The target is a DUF4304 domain-containing protein from an uncultured Campylobacter species: MKAKFDELIAQVKPLFKDNGFTKNGLNFYKNTPKFIYVVNLQKSSGNTAFETRFYVNCGIYGAFIDTATGKETVSKPKEYECHFRDRISSIIDSKAAYYEINENTDTAVPCKNLSSDLKAAFRFFDEIKTER

The starting binder is a nanobody, numbered sequentially along its chain: DVQLQASGGGSVQAGGSLRLSCVASQNISTDWAPGWYRQVPGSQRERVALIFLEFIHYAGSVEGRFTISRDNAKNSIYLQMNNLKPEDSAVYYCRAQNGDGYWGQGTQVTVSS

Every structure and change in binding described here is computed, not measured.

Binder Gly101, in CDR3, has no steady contact with the target. Should the G101D mutant bind worse than its parent, the starting design? No, it is predicted to bind better and becomes the new parent. Asp101 only grazes target Arg85, and binder Asp100 loses its salt bridge to that arginine, while binder Ala33 gains contact with target Phe84. Extra negative charge near Arg85 may help, but the contacts give no clear explanation.

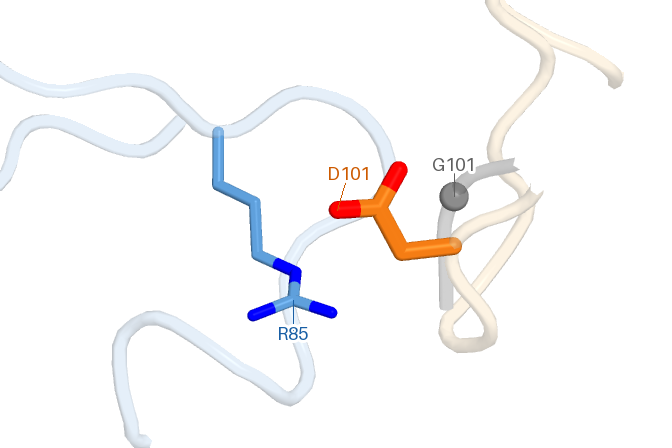
G101D beside target Arg85, with the old side chain gray, the new one orange and target residues blue. In every panel, a dashed line is a polar contact in that particular model; only those that persist from model to model count as bonds in the text.

Neither Trp32 nor Pro34, in the binder's CDR1, touches the target consistently. How does W32P+P34L compare with the parent? It probably outperforms the parent, and both mutations are carried forward. Pro32 rests against target Ile65 and His83, while Leu34 makes no lasting contact. The new packing or a reshaped loop could be responsible, and neither mutation can be credited alone.

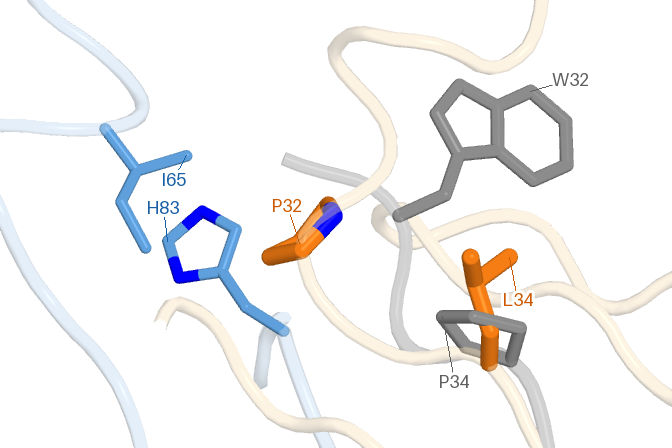
W32P+P34L with target Ile65 and His83.

Binder Phe52, in CDR2, nestles among target Phe35, Ile60, His83, Phe84 and Ile128. Can F52V out-bind the parent? No, it is predicted to fall far short. Of those partners, valine reaches only Phe84 and Ile128. It is probably too small to fill this largely hydrophobic pocket.

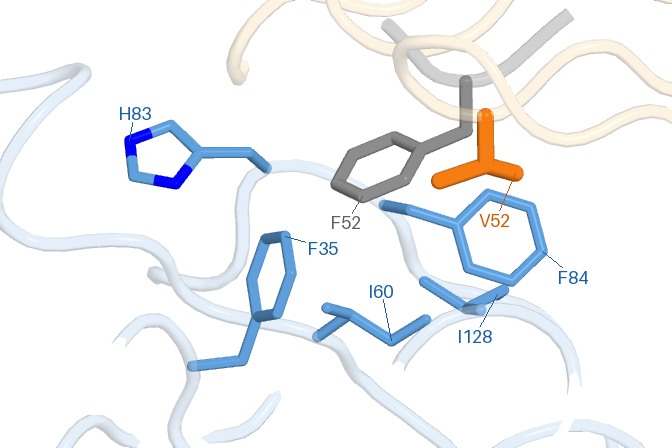
F52V with target Phe35, Ile60, His83, Phe84 and Ile128.

F52Y adds a hydroxyl to the same binder ring in that pocket. Would one anticipate weaker binding than the parent's? Yes, weaker binding is predicted. Tyr52 keeps the hydrophobic partners but loses target His83. Its hydroxyl finds no hydrogen bond to the target, so burying it likely carries a cost.

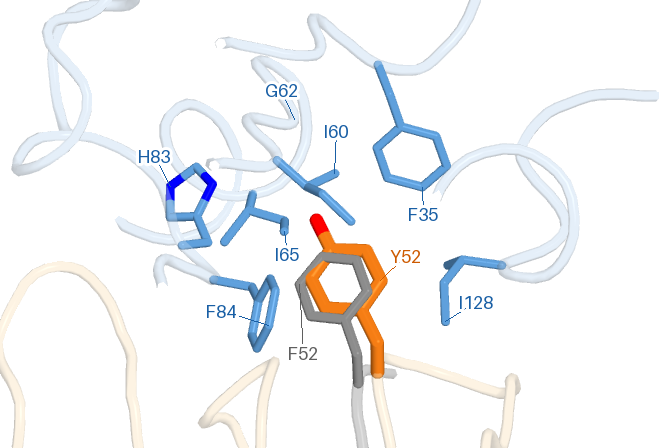
F52Y with target Phe35, Ile60, His83, Phe84, Ile128 and their neighbors.

Binder Ala33, in CDR1, lies against target Phe84. Binder Arg95, in CDR3, forms a salt bridge with target Asp86 and a hydrogen bond to the backbone of target Arg85, whose positive side chain is close by. Would dropping A33P+R95N mean missing a better binder? No, predicted binding declines sharply. The mutant cannot be placed reliably on the target, so its contacts are unknown. Asparagine removes the charge that pairs with Asp86, and a second consecutive proline may distort CDR1, but this mutant cannot separate the two effects.

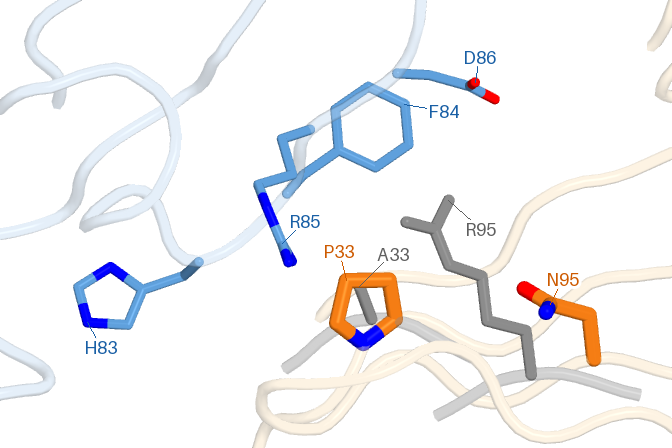
A33P+R95N with target His83, Phe84, Arg85 and Asp86.

Near binder Arg95 and its link to target Asp86, binder Gln97 leans on target Phe84 and also hydrogen-bonds to the Arg85 backbone. Does R95A+Q97V reduce affinity? Yes, the predicted reduction is large. Ala95 loses steady contact, and Val97 keeps only the packing against Phe84. Neither side chain can form hydrogen bonds, so the pair probably gives up the binder's polar grip on this target strand.

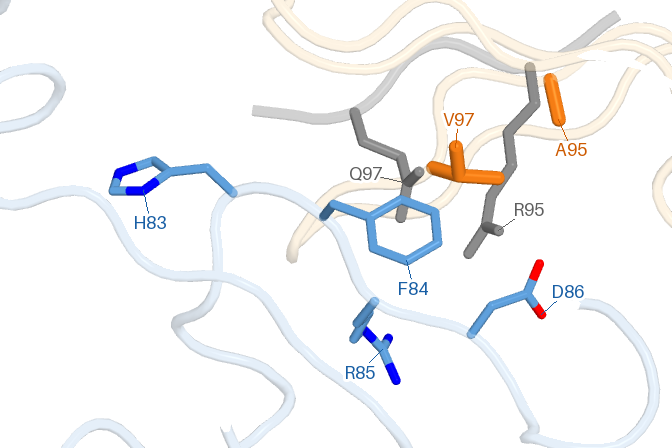
R95A+Q97V with target His83, Phe84, Arg85 and Asp86.

Binder Phe55, in CDR2, touches target Ile128. Should F55Y bind worse than the parent? No, it is expected to bind about the same, and the parent stays. Tyr55 hydrogen-bonds to target Lys34 and contacts Phe35 and the stretch from Ile128 to Glu131. These added contacts bring no clear gain, perhaps because they mostly replace interactions with water.

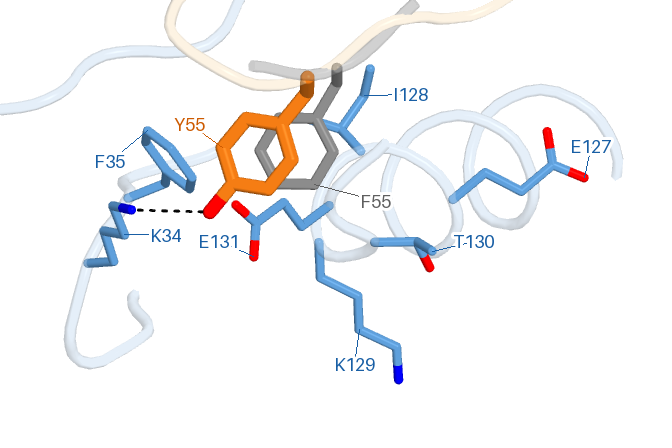
F55Y with target Lys34, Phe35 and Glu127 through Glu131.

Beside binder Phe52 in its pocket, binder Leu53 sits against target Phe35, Phe64 and Ile65. How does F52W+L53F affect the binder? It probably underperforms the parent. Trp52 keeps the phenylalanine's partners and adds target Ile65, while Phe53 touches the same residues as leucine did. The contacts do not explain the decline; the larger rings may crowd the site, and either could be at fault.

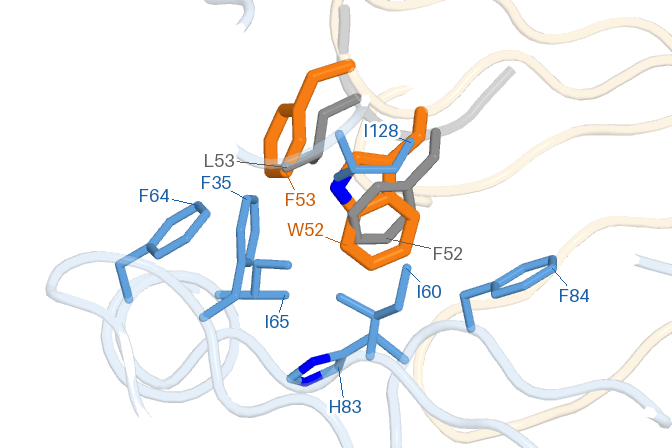
F52W+L53F with target Phe35, Ile60, Phe64, Ile65, His83, Phe84 and Ile128.

Binder His57, in CDR2, rests on target Phe124 and hydrogen-bonds to target Glu127. Can H57K out-bind the parent? Yes, it is predicted to, and it becomes the parent. Lys57 keeps the Phe124 contact and forms a salt bridge with Glu127. A full positive charge probably suits that glutamate better than a mostly neutral histidine does. Binder Arg47 also gains a salt bridge with target Asp93, which may contribute.

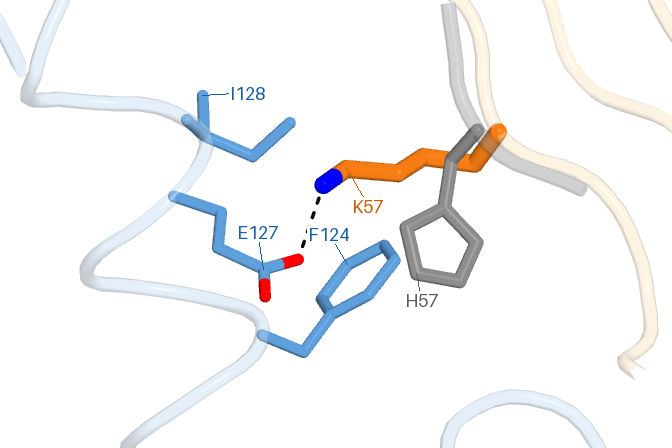
H57K with target Phe124, Glu127 and Ile128.

In this parent, binder Arg95 still holds target Asp86 and the Arg85 backbone. Would one anticipate R95Y to bind less well? Yes, much weaker binding is predicted. Tyr95 finds no stable partner, binder Gln97 shifts from target Phe84 and Arg85 to Cys82 and His83, and binder Ala33 loses Phe84. The bulky, uncharged ring seems both to forfeit the salt bridge and to unsettle its neighbors.

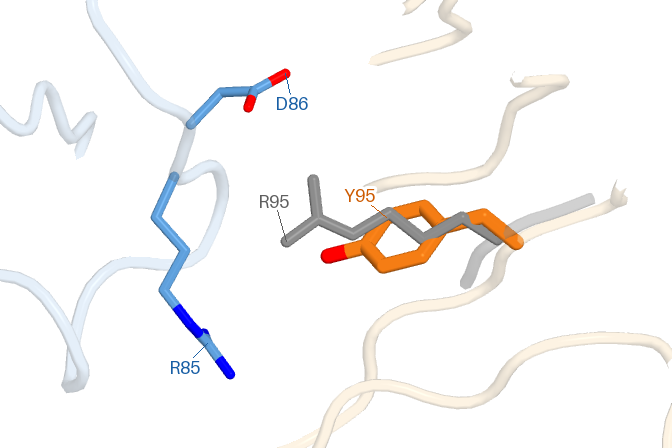
R95Y with target Arg85 and Asp86.

Binder Glu54, in CDR2, forms a salt bridge with target Lys34 but also lies against the like-charged target Glu131. Would dropping E54D mean missing a better binder? No, its predicted binding is about the same, so Glu54 stays. The shorter Asp54 leaves both partners and only brushes target Arg132. Losing an attraction and a repulsion together may roughly cancel out.

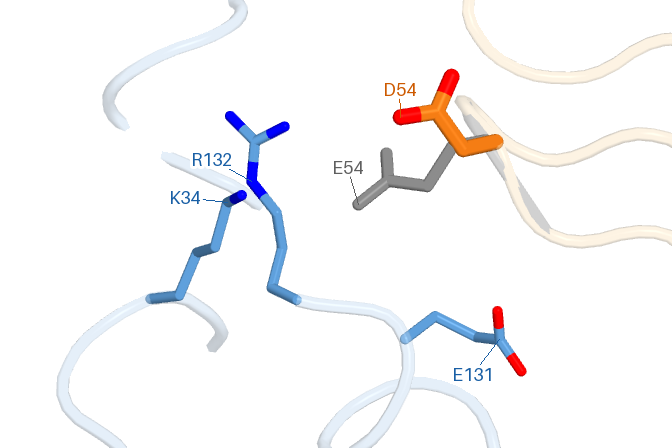
E54D with target Lys34, Glu131 and Arg132.

E54M puts an uncharged side chain at that binder position, between target Lys34 and Glu131. Does it reduce affinity? Yes, predicted affinity falls. Met54 scarcely reaches Glu131, and binder Arg47 loses its salt bridge to target Asp93. Since aspartate is tolerated without the Lys34 bridge, the position may favor an acidic or polar residue more than any particular contact.

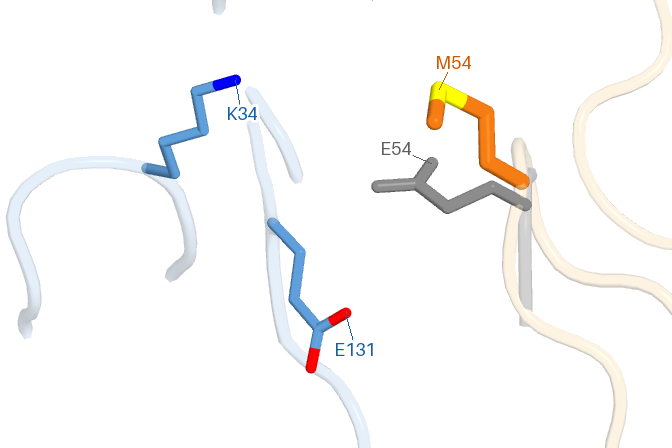
E54M with target Lys34 and Glu131.

Binder Phe52 remains surrounded by target Phe35, Ile60, His83, Phe84 and Ile128. Should F52E bind worse than the parent? Yes, far worse by prediction. No dependable binding arrangement emerges for the mutant. Glutamate would remove the ring and bury a charge among mostly nonpolar side chains, which is likely very costly.

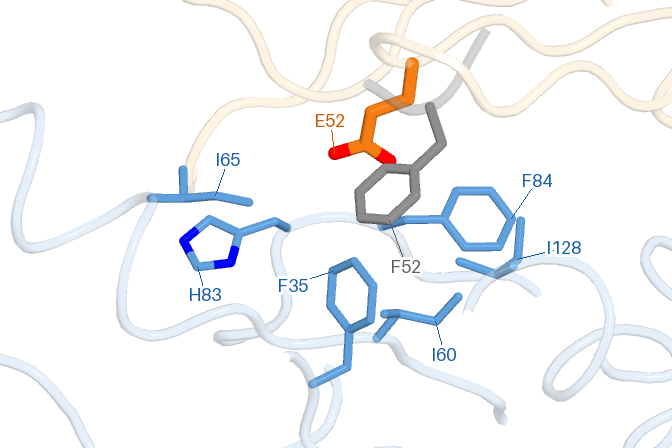
F52E laid onto the parent's pose, with target Phe35, Ile60, Ile65, His83, Phe84 and Ile128.

R95N, this time alone, replaces the binder arginine that engages target Asp86 and the Arg85 backbone. How does it compare with the parent? It probably underperforms. Asn95 has no steady contact, and the salt bridges from binder Arg47 to target Asp93 and from binder Asp101 to target Arg85 disappear. Like alanine and tyrosine, asparagine lacks the charge that Asp86 appears to favor. The decline is milder than for A33P+R95N, suggesting that Pro33 adds harm, although the parents differ.

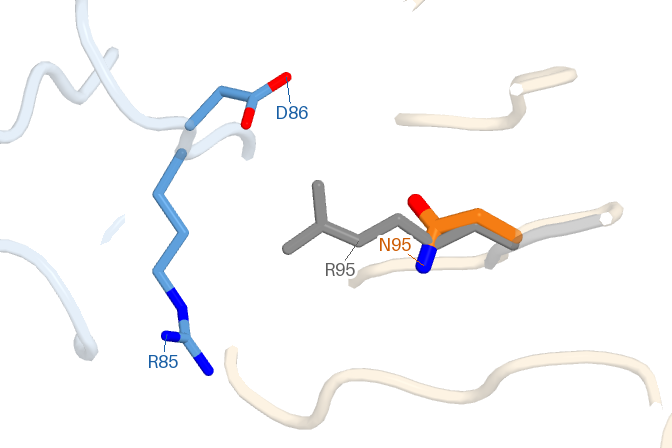
R95N with target Arg85 and Asp86.

Binder Thr30, in CDR1, makes no regular contact with the target. Can T30R out-bind the parent? No, it is predicted to tie, and the parent stays. Arg30 finds no partner either, so this position probably contributes little to the interface.

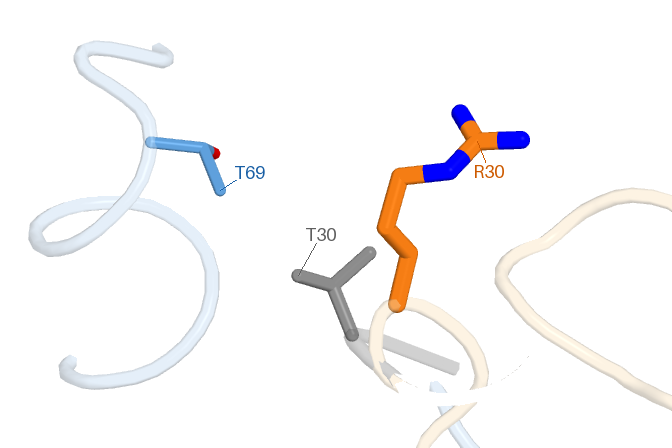
T30R with target Thr69.

The best design overall carries W32P+P34L+H57K+G101D and is predicted to bind far better than the starting nanobody: DVQLQASGGGSVQAGGSLRLSCVASQNISTDPALGWYRQVPGSQRERVALIFLEFIKYAGSVEGRFTISRDNAKNSIYLQMNNLKPEDSAVYYCRAQNGDDYWGQGTQVTVSS

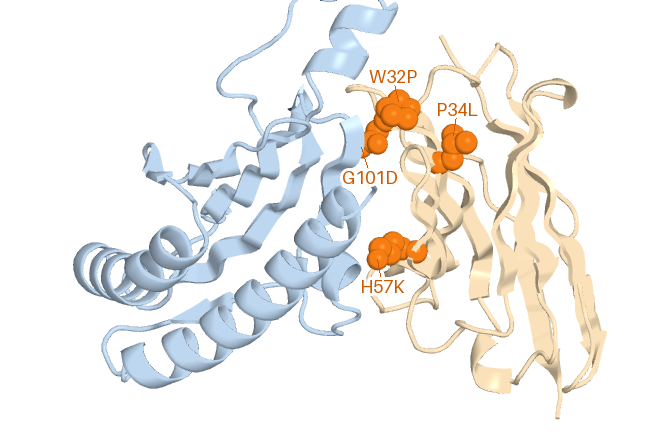
The final complex, with the target pale blue, the binder pale orange and side chains that differ from the start as orange spheres.

The predictions favor a binder that fills the target's hydrophobic pocket and pairs with the charges around it. Binder position 52 does best with phenylalanine against target Phe35, Ile60, His83, Phe84 and Ile128, with Leu53 alongside. Position 95 needs arginine, among the residues tried, to hold target Asp86 and the Arg85 backbone, which binder Gln97 also engages. Lysine at 57 suits target Glu127, aspartate at 101 complements target Arg85, and the Pro32 and Leu34 pair adds packing on target Ile65 and His83 through the proline.

There is some freedom at binder position 54 (glutamate or aspartate), 55 (phenylalanine or tyrosine) and 30 (threonine or arginine). The predictions argue against a smaller, hydroxyl-bearing or charged side chain at 52, enlarging 52 and 53 together, methionine at 54, and removing the positive charge at 95.